The target is the bacterial FMN reductase (NADH) RutF.

Target sequence: MRLQTEFRNAMAKMGSAVSVITTDGPAGKYGFTASAVCSVTDQPPTLLVCMNRNSFANPHFKLNGTLCVNVLSGNHRDLSGIFASATLRSEQRFIHDSWQVLASGAPVLNSAIANFDCTIHEFHEVGSHTVFYCQVQAVRISESTCGLIYFNRRYHDLDG

Starting nanobody, numbered sequentially rather than by an antibody scheme: DVQLVESGGGLVQAGGSLRLSCAASGFTINNYQMYWGRQAPGKGREWVSGIVANSSDTAYASSVKGRFTISRDNAKNTLYLQMNNLKPEDTALYYCAKALYPGVVASGRRPQLYWGQGTQVTVSS

This is the structural model for those sequences.
């Protein structure tokens, strides 16, 4: 009990970029808000994404085998909330913005400050979460320098 | 030679049940992502359910969740779809599908599927 609570409290002090992670494919179109994204290596370009196994969308990501990491700006606080909501149906989440497709078929947010369009190479289960290891197939970068950071359990705009 | 043969379709009254089978040959069903899709008259094909390779994880389209159950029998190399509480809108040609590659592997392209020939399900009021 105490260590789990201490862990969550300590992790809240690690400021993290906020992203919307999206997928599309045989098992349909889904997305969720996440900050658990990490670069692994650039040989080849590889990142990881952590996802709760209890999330409705978890097996859909596995069945599609693709995802896009859409890095959010300070202008995306509402979008971040939409994709974090437990009560919205998946199709309702995507009507609020403009999307395209690059290499993998996953929805790519046009207004994101950066996009990592990926195929899922493998995944491992760790406790309550799935760790997806993703090879990057395409990247978009915006000229925007306004990032969205989650720190101390609040959103913060970060101007570069 | 890869083959998917669906069976178990038929005419059923609303509220009834059917179990569809998809007999697979030429590959080991457990090693692949497997899917059920359907196509109603005058509509495009829609995804119904899937089961994750080498896993018990399953997913369902929202229109069938709670009523349909996907499963597989590895000894018989067969995929199943148990359909309960059927509604007229479930009327469609139901297809079994196999991912092209084993596991979750993608090659930088949207995964493509190998589809069976389908079995007709008709739900009358």

Every structure and binding outcome here is a computational estimate, and none has been measured.

## Round 1: CDR3

Are the binder edits R to Y at position 109, R to L at position 110 and L to R at position 113 harmful or helpful to the complex? Very harmful, the prediction says. In the starting design, binder R110 forms a salt bridge with target D24, L113 rests on target P26, and R109 grazes target A103 and T119. The variant has no reliable pose, so no single edit can be blamed. The starting design remains the incumbent, our best so far.

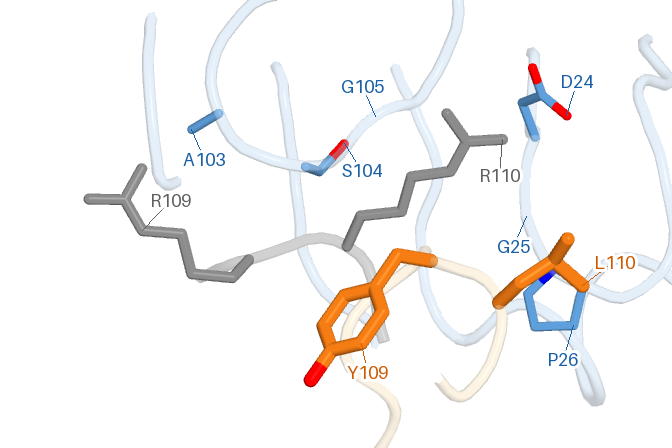
R to L at position 110 and R to Y at position 109, overlaid on the earlier pose near target D24, P26 and A103, with old side chains gray, new ones orange and target residues blue. Throughout, dashed lines are the polar contacts of just the one model drawn; the text goes by what most predictions agree on, which may be fewer bonds.

## Round 2: CDR2 and CDR3

Do D to F at position 57, G to A at position 108 and R to K at position 110 weaken or strengthen the grip? They greatly weaken the predicted grip. Binder D57 pairs with target R53 and K62, whereas the uncharged phenylalanine lies against target P59, H60 and L63. The pose shifts, K110 lacks the bridge to target D24, and binder Y35 loses its contact with target P26 and its hydrogen bond to target L63. Binder A108 finds no steady partner.

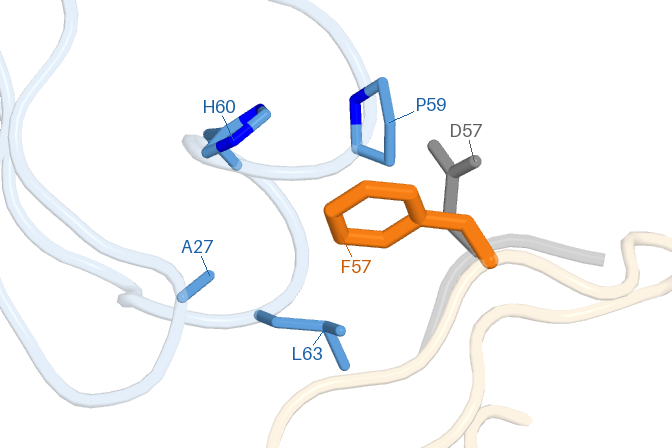
D to F at position 57 near target P59, H60 and L63, with the old binder overlaid on the new pose.

## Round 3: Positions 51, 58 and 109

With I to V at position 51, T to A at position 58 and R to S at position 109, is binding tightened or loosened? Loosened, by the look of the model. Before and after, position 51 only brushes target L63, position 58 target P59, and position 109 the area around target A103. These faint contacts do not explain the decline.

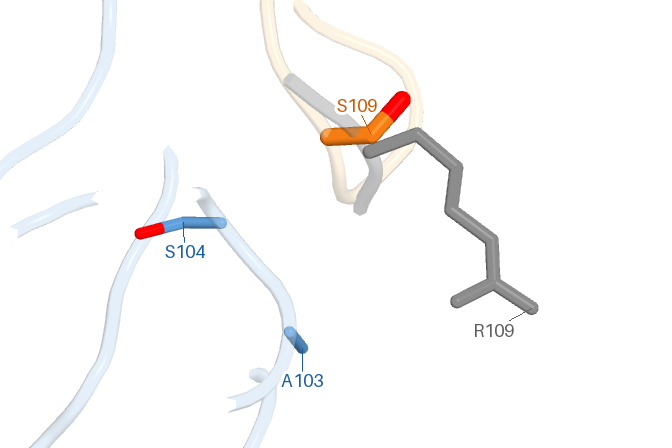
R to S at position 109 beside target A103 and S104.

## Round 4: CDR1 and CDR3

How do Q to F at position 33, R to W at position 109 and R to E at position 110 change affinity? They are predicted to lower it sharply, and the variant cannot be placed with confidence. Binder Q33 touches target L63 and hydrogen-bonds to the backbone of target K62, a bond no phenylalanine side chain can make. Glutamate at 110 might also repel target D24, but the effects cannot be separated.

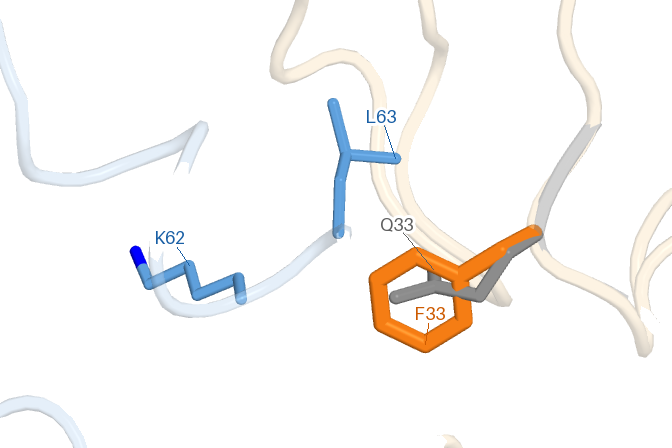
Q to F at position 33, overlaid on the earlier pose beside target K62 and L63.

## Round 5: Position 108

Is binding lost with G to P at position 108? No, predicted binding is about the same. Glycine skims target T119 and Q137, and proline skims target A103, S104 and T119. This part of CDR3 seems to accept a stiffer backbone, but the edit is not kept.

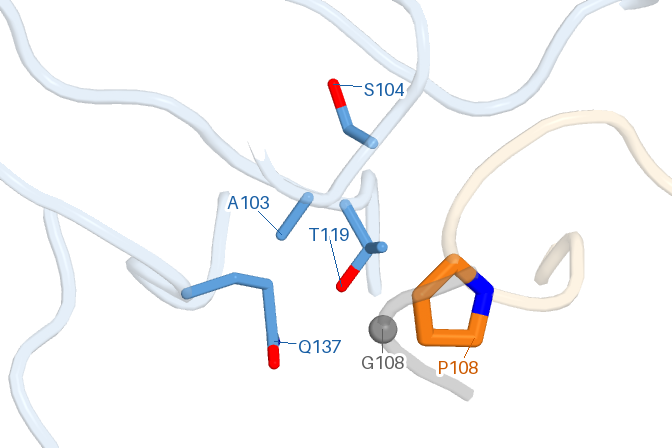
G to P at position 108 near target A103, S104, T119 and Q137.

## Round 6: Position 105

Does V to R at position 105 tend to improve or spoil binding? It improves predicted binding, and the variant becomes the incumbent. The CDR3 valine has no steady contact, while the longer arginine just reaches target I120. Elsewhere, binder V52 gains contact with target F123. The benefit may come from a small adjustment in fit, since the arginine's own contact explains little.

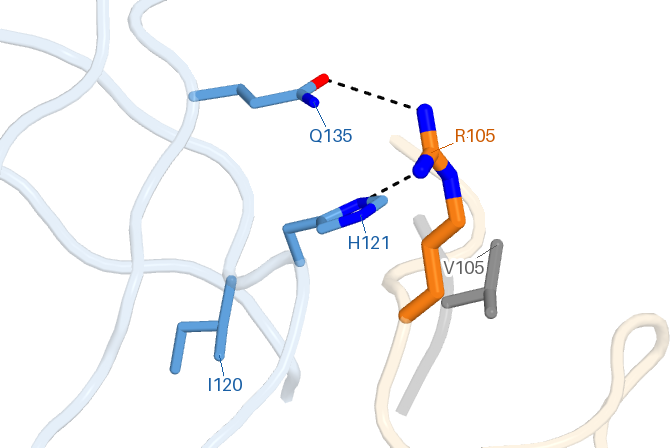
V to R at position 105 near target I120, H121 and Q135.

## Round 7: Position 50

Is G to L at position 50 harmful or helpful to the complex? Severely harmful in the model, which finds no dependable pose. This CDR2 glycine sits just within reach of target L63, a residue that binder Q33, Y35 and V52 already press against. There is probably no room for a leucine.

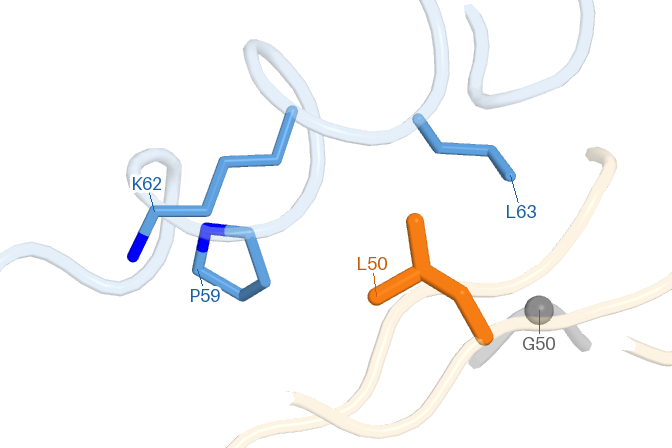
G to L at position 50 near target P59, K62 and L63.

## Round 8: Position 52

Can you say whether V to Y at position 52 weakens or strengthens the grip? It weakens the computed grip drastically. The CDR2 valine nestles against target K62, L63 and F123, and with tyrosine no convincing pose emerges. A compact hydrophobic side chain appears to suit a space that a large ring would overfill.

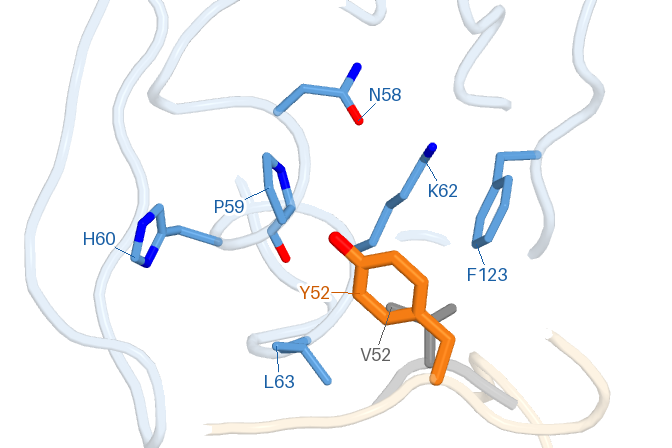
V to Y at position 52 among target P59, K62, L63 and F123.

## Round 9: Position 109

With R to Q at position 109, is binding tightened or loosened? Seemingly neither, as modelled, so the incumbent stays. Its arginine lies against target V101 and A103, while glutamine only grazes target A103 and S104, and binder L113 gains contact with target P26. The positive charge at 109 looks dispensable.

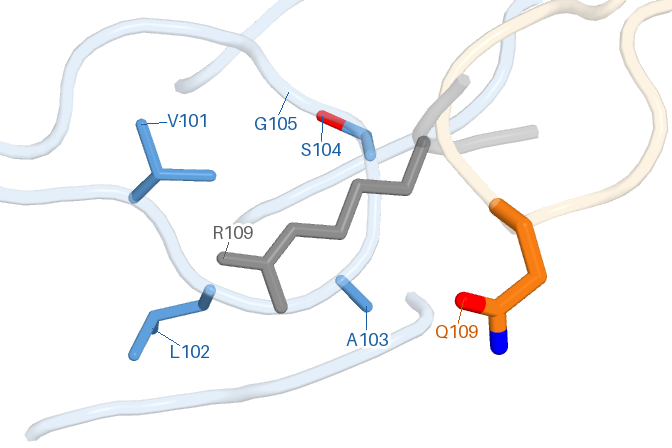
R to Q at position 109 beside target V101, A103 and S104.

## Round 10: Positions 52, 108 and 109

How do V to M at position 52, G to T at position 108 and R to Y at position 109 change affinity? Predicted affinity falls steeply, with no trustworthy pose. In the incumbent, V52 fits against target K62, L63 and F123, while G108 and R109 lie by target A103. Methionine may crowd position 52, as tyrosine seems to, though the CDR3 edits could also contribute.

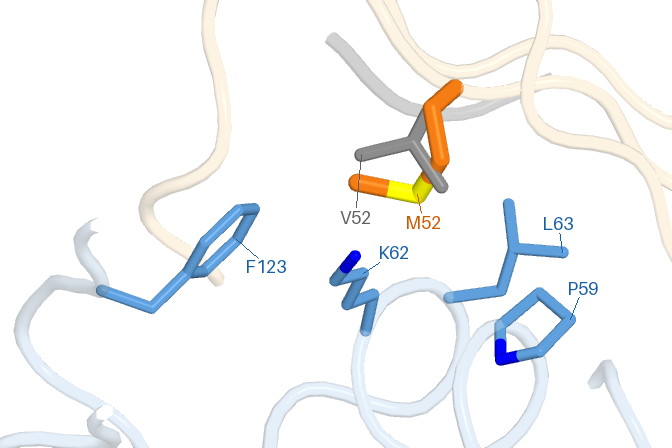
V to M at position 52 among target P59, K62, L63 and F123.

## Round 11: Position 35

Is binding lost with Y to R at position 35? Yes, predicted binding declines. This CDR1 tyrosine leans on target P26 and L63 and hydrogen-bonds to the latter's backbone. Arginine keeps only the contact with target P26, and binder Q33 also loses its bond to target K62. The ring and hydroxyl apparently combine hydrophobic contact and hydrogen bonding in a way that flexible, charged arginine does not.

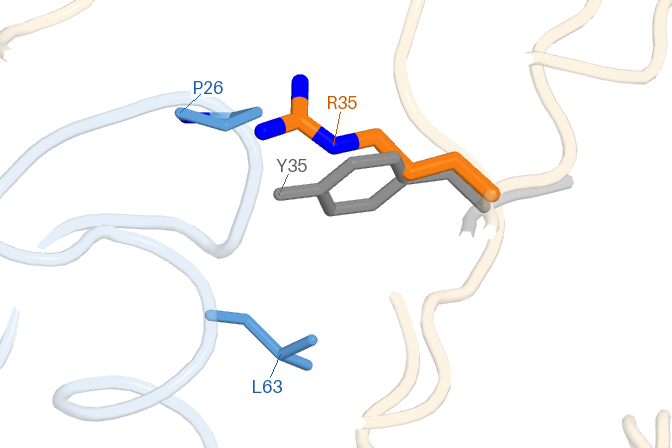
Y to R at position 35 beside target P26 and L63.

## Round 12: CDR2

Do V to P at position 52, T to D at position 58 and A to P at position 59 tend to improve or spoil binding? They are predicted to spoil it badly, leaving the pose uncertain. In the incumbent, V52 and A59 together cover target P59, H60, K62 and L63 on a helix, with T58 at the margin. Proline removes a backbone hydrogen-bond donor and could distort this stretch, but none of the edits is tested alone.

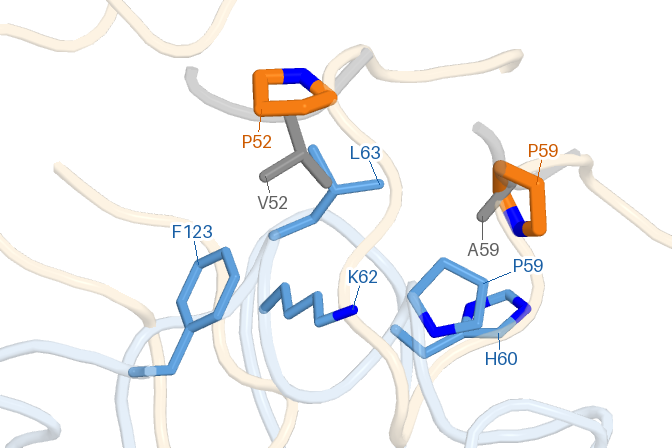
V to P at position 52 and A to P at position 59, overlaid on the earlier pose near target P59, H60, K62 and L63.

## Round 13: Position 33

Is Q to N at position 33 harmful or helpful to the complex? Helpful, by prediction, and N33 joins R105 in the incumbent. Both amides hydrogen-bond to the backbone of target K62 and touch target L63, and binder L113 now meets target P26. Asparagine is one carbon shorter, so it may make the same bond with a snugger fit.

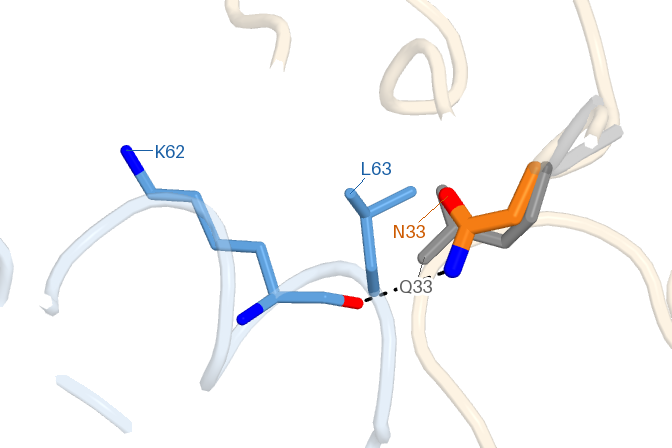
Q to N at position 33 beside target K62 and L63.

## Round 14: Position 110

Would you say R to G at position 110 weakens or strengthens the grip? Neither: the modelled grip is essentially unchanged, and the incumbent stands. By now R110 lacks its original salt bridge to target D24 and merely brushes target S104, so there may be little to lose. Glycine lightly touches target N64, T66 and S104, and binder P111 settles against target N64.

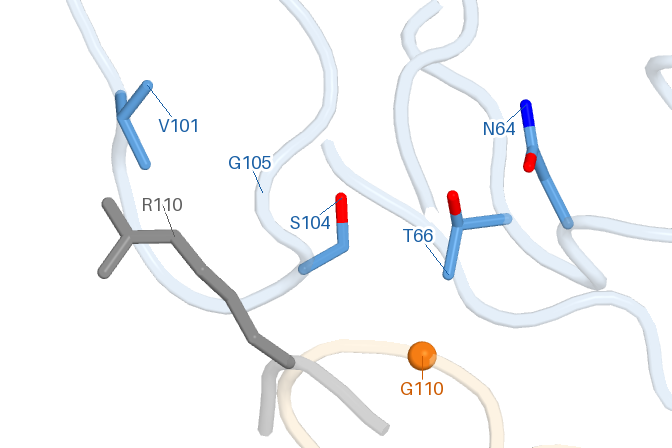
R to G at position 110 near target N64, T66 and S104.

## Round 15: Positions 57, 58 and 109

With D to F at position 57, T to Y at position 58 and R to K at position 109, is binding tightened or loosened? Much loosened, according to the prediction. Binder D57 forms a salt bridge with target K62, although it also sits near the like-charged target E125. Phenylalanine touches both but cannot pair charges, while positions 58 and 109 stay peripheral. The lost bridge is a plausible cause, as in round 2, though both rounds include other edits.

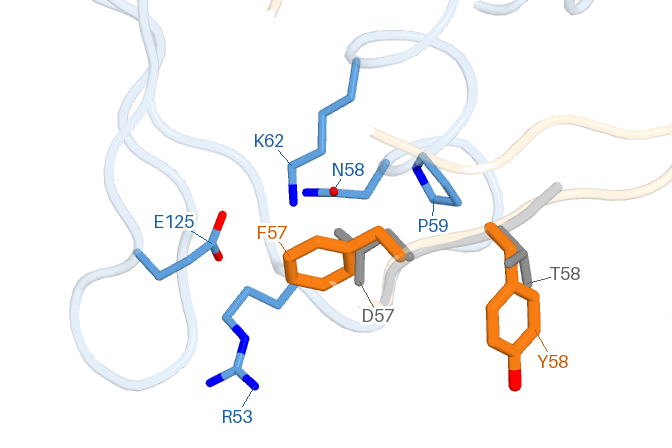
D to F at position 57 and T to Y at position 58 near target R53, P59, K62 and E125.

## Round 16: Positions 108, 110 and 111

How do G to P at position 108, R to G at position 110 and P to Q at position 111 change affinity? They raise predicted affinity, and all three enter the incumbent. Binder Q111 keeps proline's contact with target P26, reaches target N64 and hydrogen-bonds to the backbone of target L63. Position 108 goes from grazing target A103 and S104 to resting on target Q137. Position 110 stays marginal, and binder V104 lets go of target I120 and E122.

The edits at 108 and 110 are each neutral alone, which makes the new hydrogen bond an attractive explanation, but the gain may need the combination.

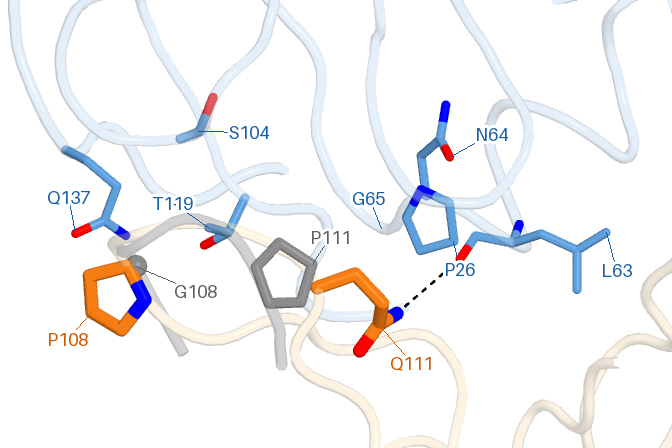
P to Q at position 111 and G to P at position 108 near target P26, L63, N64 and Q137.

## Round 17: Position 58

Is binding lost with T to A at position 58? No, it is predicted to be preserved, and the incumbent stays. Either residue only skims target P59. Binder V52 and V104 gain contact with target F123 and I120 respectively, and binder P108 makes a backbone hydrogen bond with target S104, yet these additions bring no clear benefit.

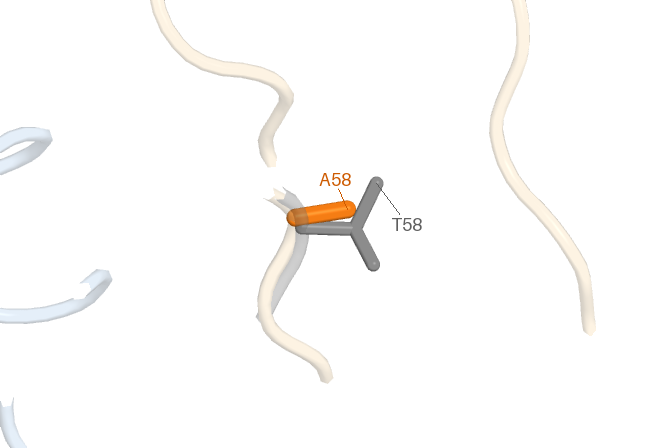
T to A at position 58, with no target residue near enough to draw.

## What RutF asks of a binder

The best design comes from round 16 and is predicted to bind far better than the start, with a confidently modelled interface. It carries Q to N at position 33, V to R at position 105, G to P at position 108, R to G at position 110 and P to Q at position 111.

Final sequence: DVQLVESGGGLVQAGGSLRLSCAASGFTINNYNMYWGRQAPGKGREWVSGIVANSSDTAYASSVKGRFTISRDNAKNTLYLQMNNLKPEDTALYYCAKALYPGVRASPRGQQLYWGQGTQVTVSS

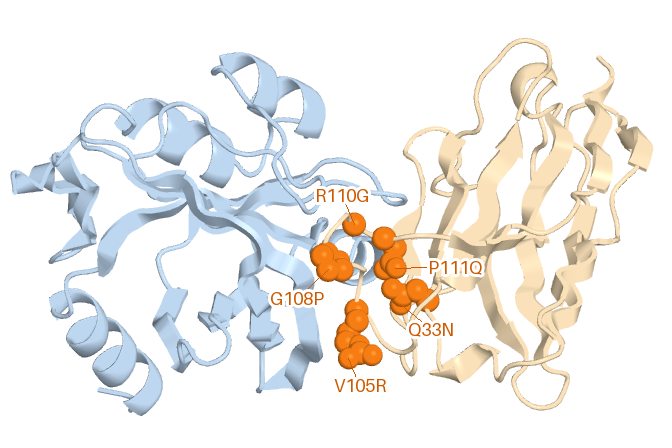
The whole final complex, with the target pale blue, the binder pale orange and side chains that differ from the start as orange spheres.

The predictions favor a binder that surrounds target L63 and hydrogen-bonds to the backbone there and at target K62. That calls for a short amide at binder position 33, tyrosine at 35, and glutamine at 111 in company with P108 and G110. In CDR2 they favor glycine at 50, compact valine at 52 and, less certainly, an acid at 57 facing target K62. Arginine is preferred to valine at 105, for reasons that remain unclear.

Around this core, binder W47 and L113 cover target P26, binder A59 meets target P59 and H60, and binder V104 meets target K62 and F123. Positions 58, 108, 109 and 110 tolerate the single edits tried. The predictions argue against bulk at 50 or 52 and arginine at 35 and, on the evidence of combined edits only, against phenylalanine at 33 or 57 and prolines in CDR2.